Target, the DUF1844 domain-containing protein from Actinomycetota: MEGKTGEPSAEEMLEAVRSMKVADLLLSTAATLAQLGFAKLDESTRDLEQARLAIEGMKALLSSLEEAVPAEVLRDFHQVVANLQLSYAKAVE
Binder, a nanobody, as first modelled: EVQLVESGGGLVQAGGSLRLSCVASGITLRYNFMAWYRQPPGNERDWVATILFDTTVYADSVKGRFTVSRDNAKNTLYLQMNSLEPEDTATYYCWDFNFGIWGQGTLVTVSS

Predicted complex (target, then binder):
Amino acid sequence: MEGKTGEPSAEEMLEAVRSMKVADLLLSTAATLAQLGFAKLDESTRDLEQARLAIEGMKALLSSLEEAVPAEVLRDFHQVVANLQLSYAKAVE
Amino acid sequence: EVQLVESGGGLVQAGGSLRLSCVASGITLRYNFMAWYRQPPGNERDWVATILFDTTVYADSVKGRFTVSRDNAKNTLYLQMNSLEPEDTATYYCWDFNFGIWGQGTLVTVSS
Repeated sequence: MEGKTGEPSAEEMLEAVRSMKVADLLLSTAATLAQLGFAKLDESTRDLEQARLAIEGMKALLSSLEEAVPAEVLRDFHQVVANLQLSYAKAVE
Repeated sequence: EVQLVESGGGLVQAGGSLRLSCVASGITLRYNFMAWYRQPPGNERDWVATILFDTTVYADSVKGRFTVSRDNAKNTLYLQMNSLEPEDTATYYCWDFNFGIWGQGTLVTVSS
């Protein structure tokens, strides 16, 4: 029976997983945490515990990416963390 | 608000080509883990392809005929479909894994 069940076959899923680079997925996750972090700092949707978690998660992921991604990309993400940290500090004053 | 909007579907003869677009708003696609799915009439959604940065993976049924690409400046994901077959008839959806969001779909009909 063909794979018309709405899900990739087990073989297709394994191929997708095996093809993905770990560094790319970590970077993608860091970018998601950045977007969530800014949303959690926004006055209308503010949740400071979640904002702090997003920032700490980003820092951990970026430390794992040393030498694994282009330096320019890593520098840009560190700038985003700095911006999030500044916004967090202002929100808790 | 986060939205994904597909376009470019239509009626095409077998052997023809179409390019589908998925435009995102409220999120930036550049870093996101994205996919194309399709839902043939009366069936469940089937995975077609995924893309993360420069890594693309395709379902066996579309390899060599379909190409996924991304234009970060336009915040748009593309699906180039060549050598279309009647079995490719479906509503095509883009999917964002990071936020768990479906687009609204665009219908592709391939006539023999």

Every structure and every change in binding described here was computed rather than measured.

The first mutant carried N32A in CDR1, counting residues sequentially along the chain rather than by an antibody scheme. In the starting design, which served as the first reference, N32 only grazed the target's S28 and Q35. Once N32A was introduced, the interaction between this binder and the target was predicted to strengthen. A32 kept a marginal contact with S28, while the backbone of the binder's G26 gained a hydrogen bond to Q35 and F99 reached L36. The polar amide had been doing little here, so a small nonpolar side chain may simply have suited the spot better. N32A was kept, and this mutant became the reference.

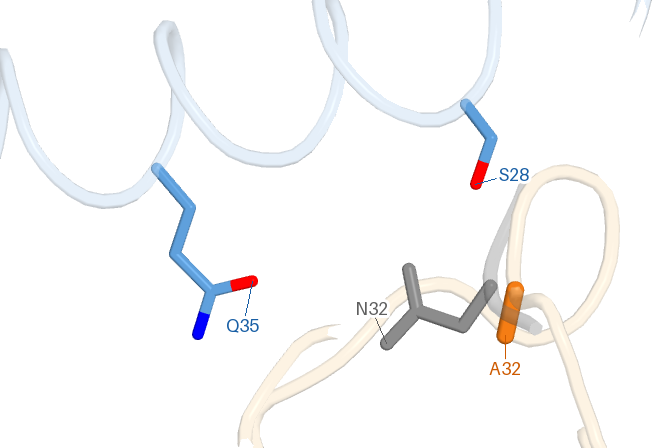
N32A in close-up, with the old side chain in gray, the new one in orange, and the target's S28 and Q35 in blue. Only one of the repeated predictions is pictured each time, with dashes for its possible hydrogen bonds; the discussion ignores those that don't recur across predictions.

The second mutant joined two replacements, F53G in CDR2 and F99L in CDR3. F53 had rested against the target's D24 and L27, and F99 against T32, Q35 and L36. In the F53G/F99L variant, recognition of the target was predicted to be better. The binder shifted on the target: G53 only skimmed D24, and L99 kept T32 alone. Y31 lost its backbone hydrogen bond to S28 and its contact with A31 but now met V73 as well as L27, and W47 formed a backbone-to-backbone hydrogen bond with G6. Two smaller side chains may have permitted this new placement, though the pair cannot be separated. Both replacements were carried forward in the new reference.

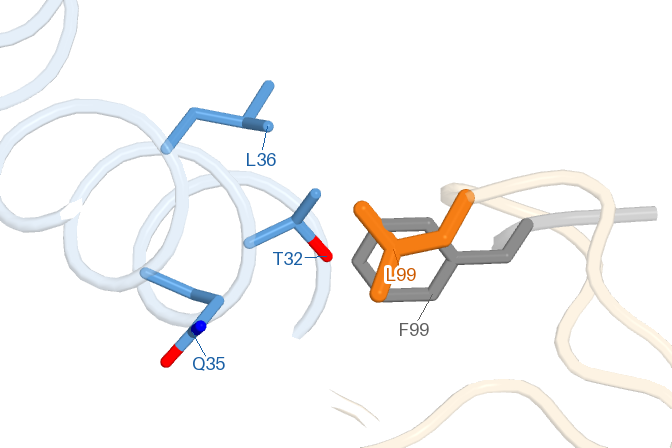
F99L in close-up, with the target's T32, Q35 and L36.

Next came G26V in CDR1 with V57N in CDR2. G26 touched the target through its backbone hydrogen bond to Q35, and V57 lay against E15 and A16. What was modelled in this case was G26V/V57N, and it appeared to enhance predicted binding to the target. V26 kept the backbone bond to Q35. N57 stayed against A16, left E15 and gained a hydrogen bond with S19, while T50 and T55 both gave up contacts with M20. A polar amide suits a polar neighbor such as S19, which may account for part of the gain, but G26V was not tested apart from it. Both replacements entered the reference.

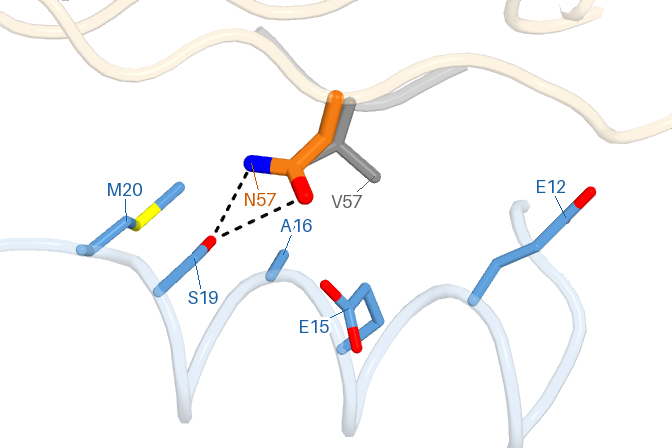
V57N in close-up, with the target's E12, E15, A16, S19 and M20.

A single replacement followed, Y31F in CDR1. In the reference, Y31 set its ring against the target's L27, V73 and F77. Once Y31F was introduced, the interaction between this binder and the target was predicted to persist essentially unaltered. F31 held the same three residues. The two side chains differ only by a hydroxyl group, so the nonpolar ring probably does most of the work here. The reference stayed as it was, with Y31.

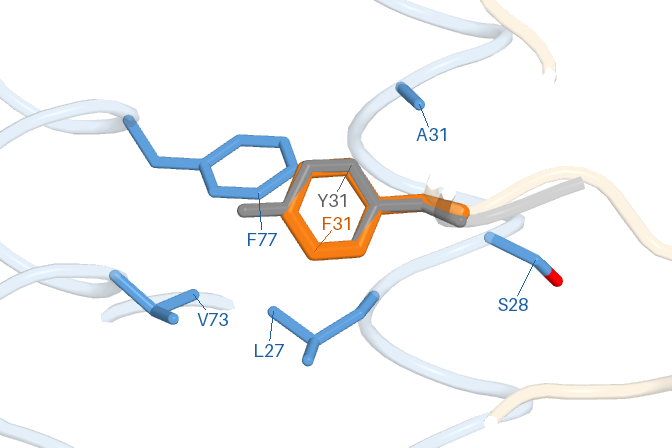
Y31F in close-up, with the target's L27, S28, A31, V73 and F77.

The next mutant paired F33I in CDR1 with L99F in CDR3. F33 rested against the target's M20 and L25, and L99 against T32. In the F33I/L99F variant, recognition of the target was predicted to be poorer. I33 lost M20 and merely brushed L25 and S28. F99 spread over T32, Q35 and L36, and the backbone of Y31 regained a hydrogen bond to S28, but the side chain of N98 lost its own bond to the backbone of S28. The extra reach of F99 evidently did not make up for the losses, and the smaller, non-aromatic I33 may have filled its site less well. The effects of the two replacements remain entangled. The reference was unchanged.

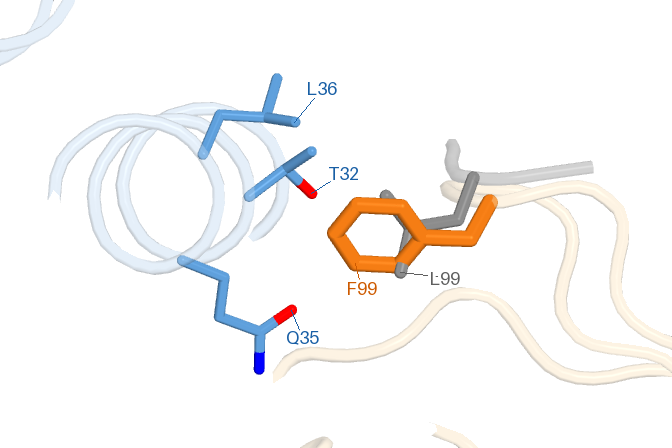
L99F in close-up, with the target's T32, Q35 and L36.

I27V in CDR1 was then combined with L52R in CDR2. I27 had only a marginal contact with the target's Q35, whereas L52 sat against M20, D24 and L25. What was modelled in this case was I27V/L52R, and it appeared to impair predicted binding to the target severely. The model settled on no reliable placement, so there are no new contacts to read. A likely reason is that L52R put a positive charge where a nonpolar side chain had met M20 and L25; the nearby acid, D24, did not rescue it. I27V may have contributed, but it exchanged one nonpolar side chain for another at the edge of the interface. Neither replacement was kept.

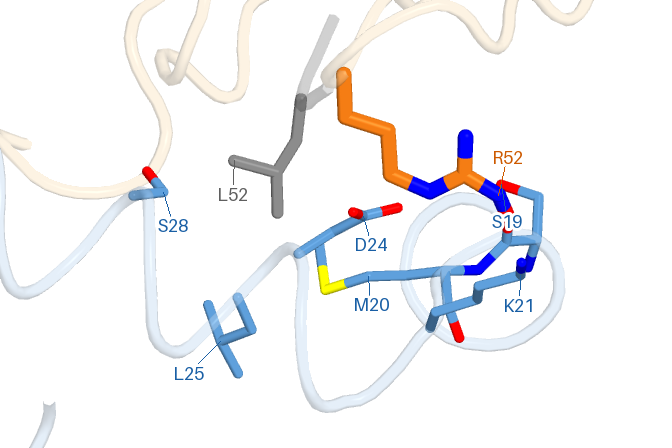
L52R in close-up, with the target's S19, M20, K21, D24, L25 and S28.

The following mutant joined L52M in CDR2 to N98R in CDR3. L52 had the contacts just described. N98 lay against the target's T32 and formed hydrogen bonds with S28 and T32, including one from its side chain to the backbone of S28. Once L52M/N98R was introduced, the interaction between this binder and the target was predicted to weaken greatly. Again no dependable placement emerged. Arginine is longer than asparagine and charged, so it may not have been able to replace N98's compact set of hydrogen bonds. Methionine is nonpolar like leucine, but its share of the loss cannot be told. The reference stood.

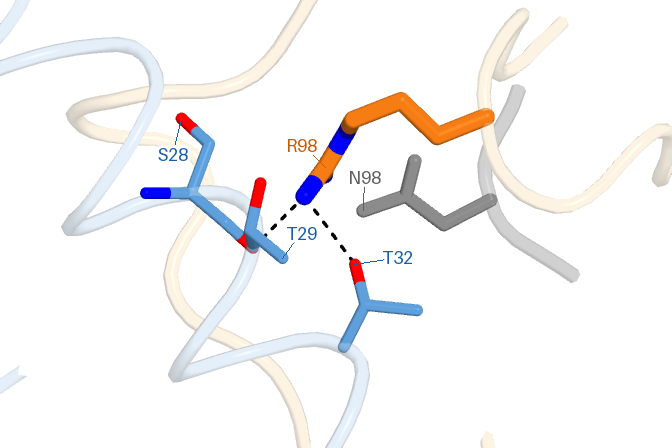
N98R in close-up, with the target's S28, T29 and T32.

In CDR2, G53H was tried alone. G53 did no more than skim the target's D24. In the G53H variant, recognition of the target was predicted to be poorer. H53 did rest against D24, and T55 moved onto M20, but the side chain of T55 lost its hydrogen bond to the backbone of S19. The added contact did not pay for itself; perhaps the larger side chain disturbed its neighbors, though the contacts do not settle the matter. G53 remained in the reference.

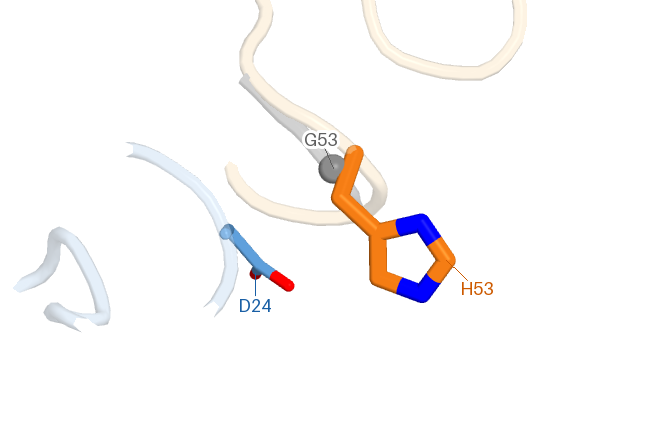
G53H in close-up, with the target's D24.

L52N placed a single replacement in CDR2, where L52 rested against the target's M20, D24 and L25. What was modelled in this case was L52N, and it appeared to impair predicted binding to the target severely. No trustworthy placement was found. Here nothing else had changed, so the loss belongs to position 52. Asparagine is polar and leucine is not, which probably makes it a poor partner for M20 and L25. L52 was retained.

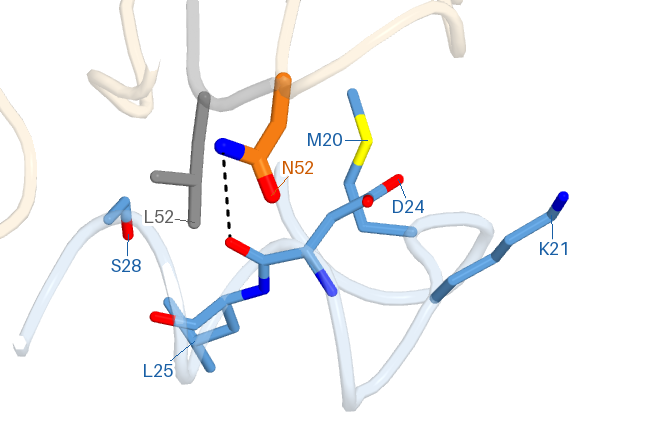
L52N in close-up, with the target's M20, K21, D24, L25 and S28.

Then I27L in CDR1 was modelled with D54S in CDR2. Both old residues were peripheral: I27 grazed the target's Q35, and D54 grazed D24. Once I27L/D54S was introduced, the interaction between this binder and the target was predicted to persist much as before. L27 of the binder now lay against A34, Q35 and F38, and its backbone formed a hydrogen bond to Q35, which V2 also met. S54 still only grazed D24. Why these added contacts brought no predicted gain is not clear from the model. The reference kept I27 and D54.

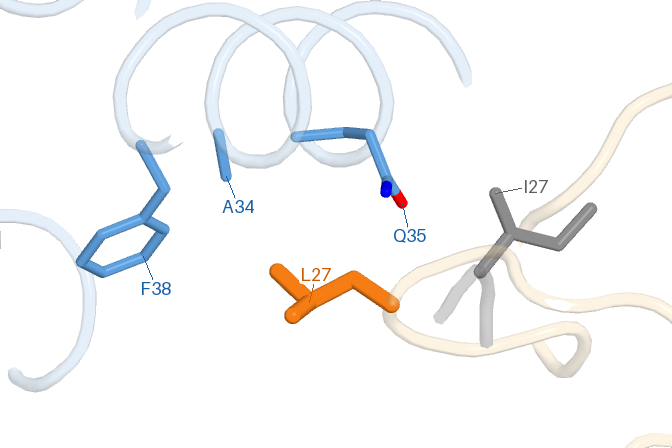
I27L in close-up, with the target's A34, Q35 and F38.

Y31W in CDR1 was next combined with D54N in CDR2. Y31 held the target's L27, V73 and F77, while D54 had its slight contact with D24. In the Y31W/D54N variant, recognition of the target was predicted to be about as good as before. W31 kept all three partners and added A31, N54 still brushed D24, and T55 lost its hydrogen bond to the backbone of S19. Tryptophan, like tyrosine and phenylalanine, is a large aromatic side chain, which may be what this nonpolar site needs. Neither replacement was adopted.

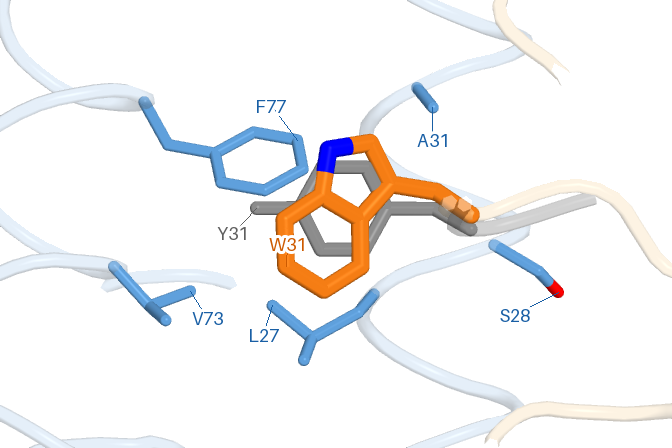
Y31W in close-up, with the target's L27, S28, A31, V73 and F77.

F33G was a lone replacement in CDR1, at the residue that rested against the target's M20 and L25. What was modelled in this case was F33G, and it appeared to impair predicted binding to the target severely. G33 made only a faint contact with S28, and N98 lost its hydrogen bonds to the backbone of S28 and to T32. Glycine has no side chain with which to cover M20 and L25, the likeliest source of the damage. F33 stayed in the reference.

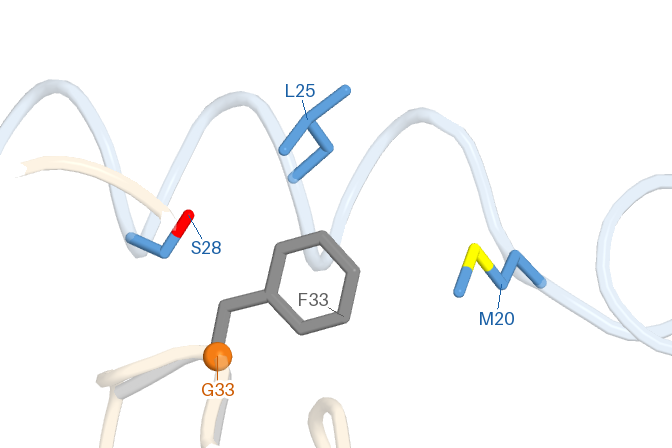
F33G in close-up, with the target's M20, L25 and S28.

The next mutant carried N57Q in CDR2 and L99E in CDR3. N57 lay against the target's A16 and hydrogen-bonded with S19, and L99 rested against T32. Once N57Q/L99E was introduced, the interaction between this binder and the target was predicted to weaken greatly. The binder shifted. Q57 kept a hydrogen bond with S19 and made another to the backbone of E15, but E99 only grazed T32 and Q35. F33 left M20 for V17, Y31 lost V73, and W47 exchanged its backbone bond with G6 for a contact with E15; Y37 reached P8. A negative charge in place of nonpolar L99 may have been unwelcome, but the two effects were not separated. The reference was unaltered.

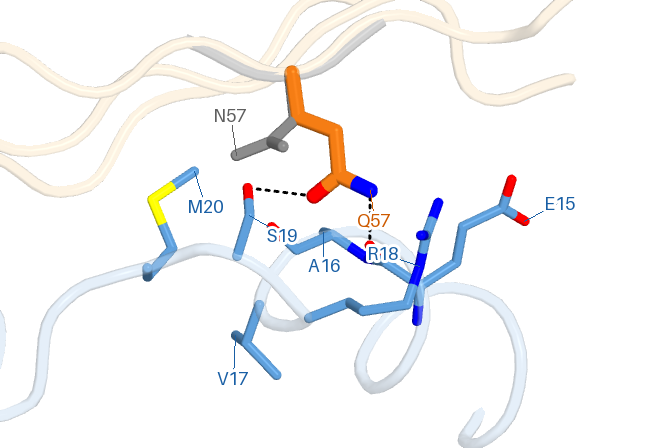
N57Q in close-up, the old binder laid onto the new pose, with the target's E15, A16, V17, R18, S19 and M20.

F97H changed a CDR3 residue that made no steady contact with the target. In the F97H variant, recognition of the target was predicted to be better. H97 made no steady contact either, so the interface offers no explanation. Histidine is more polar than phenylalanine, but how that would help is unknown. F97H was carried forward, and this mutant became the reference.

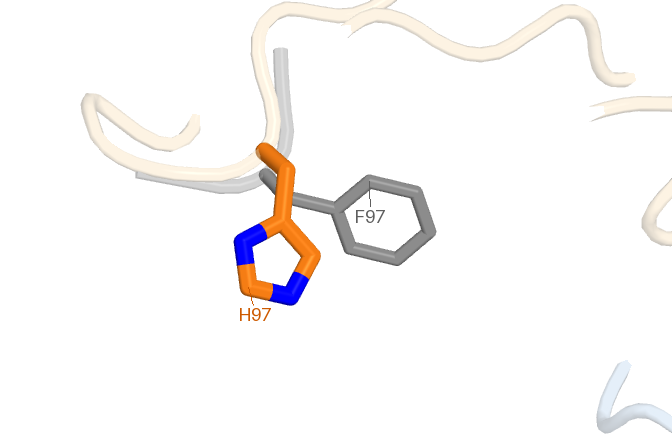
F97H in close-up, with no target residue near enough to be drawn.

Y31S in CDR1 was then paired with G53Y in CDR2. Y31 still covered the target's L27, V73 and F77, and G53 still only skimmed D24. What was modelled in this case was Y31S/G53Y, and it appeared to impair predicted binding to the target severely. The binder shifted, S31 barely met A31, and Y53 settled against L27. The backbone hydrogen bond from V26 to Q35 disappeared. One aromatic ring had been removed and another added nearby, and the new one apparently could not stand in for the old. Neither replacement was kept.

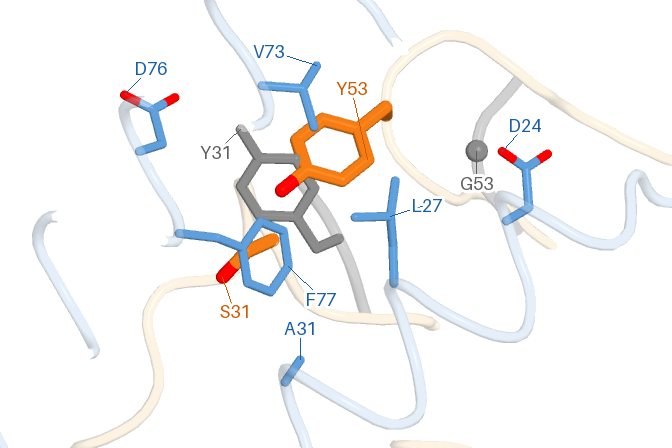
Y31S/G53Y in close-up, with the target's D24, L27, A31, V73, D76 and F77.

Y31S was also modelled by itself, against the same contacts with L27, V73 and F77. Once Y31S was introduced, the interaction between this binder and the target was predicted to weaken, though less than with G53Y alongside. S31 kept L27 but lost V73 and F77, and the binder's I27 drew away from Q35. Serine is small and polar, and so probably covers this nonpolar patch poorly. Y31 remained.

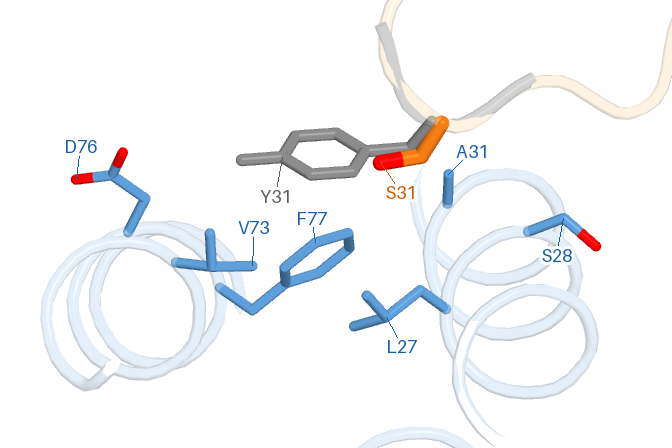
Y31S in close-up, with the target's L27, S28, A31, V73, D76 and F77.

Y31L put a nonpolar but non-aromatic side chain at the same CDR1 position. In the Y31L variant, recognition of the target was predicted to be poorer. L31 held L27 and F77 but not V73. Being nonpolar was evidently not enough; the smaller leucine, lacking an aromatic ring, may cover less of the patch. The reference again kept Y31.

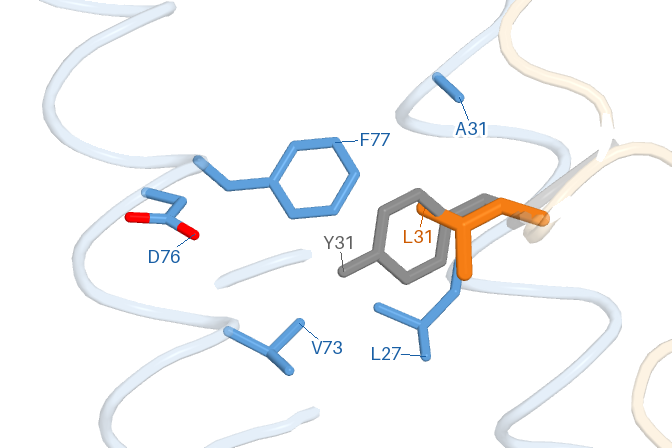
Y31L in close-up, with the target's L27, A31, V73, D76 and F77.

T55Y was a single replacement in CDR2. T55 rested against the target's S19, and its side chain hydrogen-bonded to the backbone of that residue. What was modelled in this case was T55Y, and it appeared to impair predicted binding to the target severely. Y55 touched A16, S19 and M20, and E44 gained T5, but N57 lost both A16 and its hydrogen bond with S19, and D60 lost its contact with E12. The bulky ring probably crowded out N57. T55 was retained.

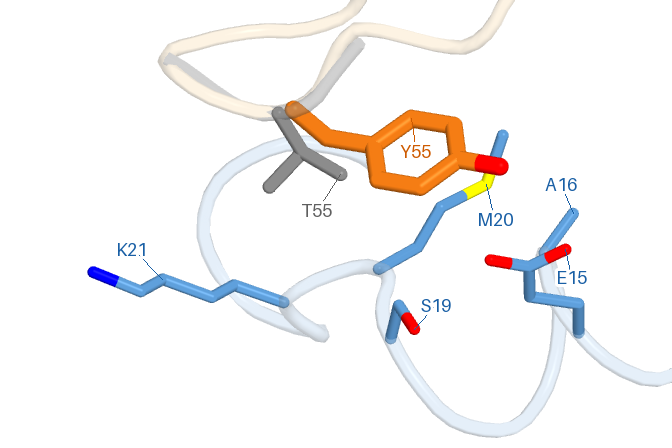
T55Y in close-up, with the target's E15, A16, S19, M20 and K21.

The last mutant joined V26L in CDR1 to L52G in CDR2. V26 offered the target's Q35 a backbone hydrogen bond, and L52 sat against M20, D24 and L25. Once V26L/L52G was introduced, the interaction between this binder and the target was predicted to weaken greatly. L26 preserved the bond to Q35, but G52 only grazed M20 and D24, and the binder shifted: Y31 lost L27, I27 lost Q35, and W47 lost its backbone bond with G6, while F33 met V17, Y37 met P8 and W47 met E15. Removing the nonpolar side chain at position 52 is the likelier cause, though V26L was not tested alone. The reference was left as it stood.

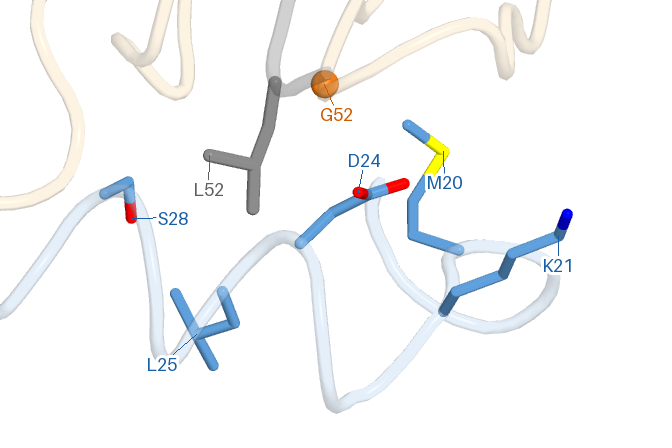
L52G in close-up, with the target's M20, K21, D24, L25 and S28.

The overall best was therefore the F97H mutant, which also carried N32A, F53G, F99L, G26V and V57N. Its binding was predicted to be far better than that of the starting design.

Best design: EVQLVESGGGLVQAGGSLRLSCVASVITLRYAFMAWYRQPPGNERDWVATILGDTTNYADSVKGRFTVSRDNAKNTLYLQMNSLEPEDTATYYCWDHNLGIWGQGTLVTVSS

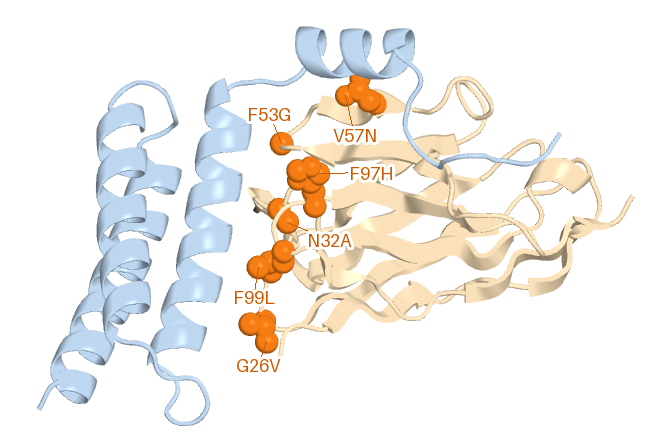
The whole complex, with the target in pale blue, the binder in pale orange, and the side chains that differ from the start as orange spheres.

For this target, the predictions favor a binder that covers its nonpolar residues closely and meets the polar ones between them with small side chains. Position 31 wants a large aromatic side chain against L27, V73 and F77: tyrosine and phenylalanine were predicted equal, tryptophan looked equal alongside D54N, and leucine and serine were poorer. Position 33 wants phenylalanine against M20 and L25; glycine was far poorer, and isoleucine was poorer in a pair. Position 52 wants leucine. Asparagine alone was enough to spoil the prediction, and arginine, methionine and glycine all failed in company with other replacements.

Small side chains are favored around S19 and S28. T55 and N57 serve S19, and N98 serves S28 and T32, though N98 was varied only in a pair. At position 53, glycine was favored over histidine, and tyrosine fared badly together with Y31S. Leucine at 99 looks suitable, but it was never varied alone. Position 26 contributes through its backbone, and glycine, valine and leucine all preserved that bond. K63 forms a salt bridge with E15 that no mutant tested, and the benefit of F97H remains unexplained.

What the predictions advise against is a polar or charged side chain at position 52, the loss of the aromatic ring at 31 or 33, and bulk at 53 or 55, where added contacts did not repay the disturbance.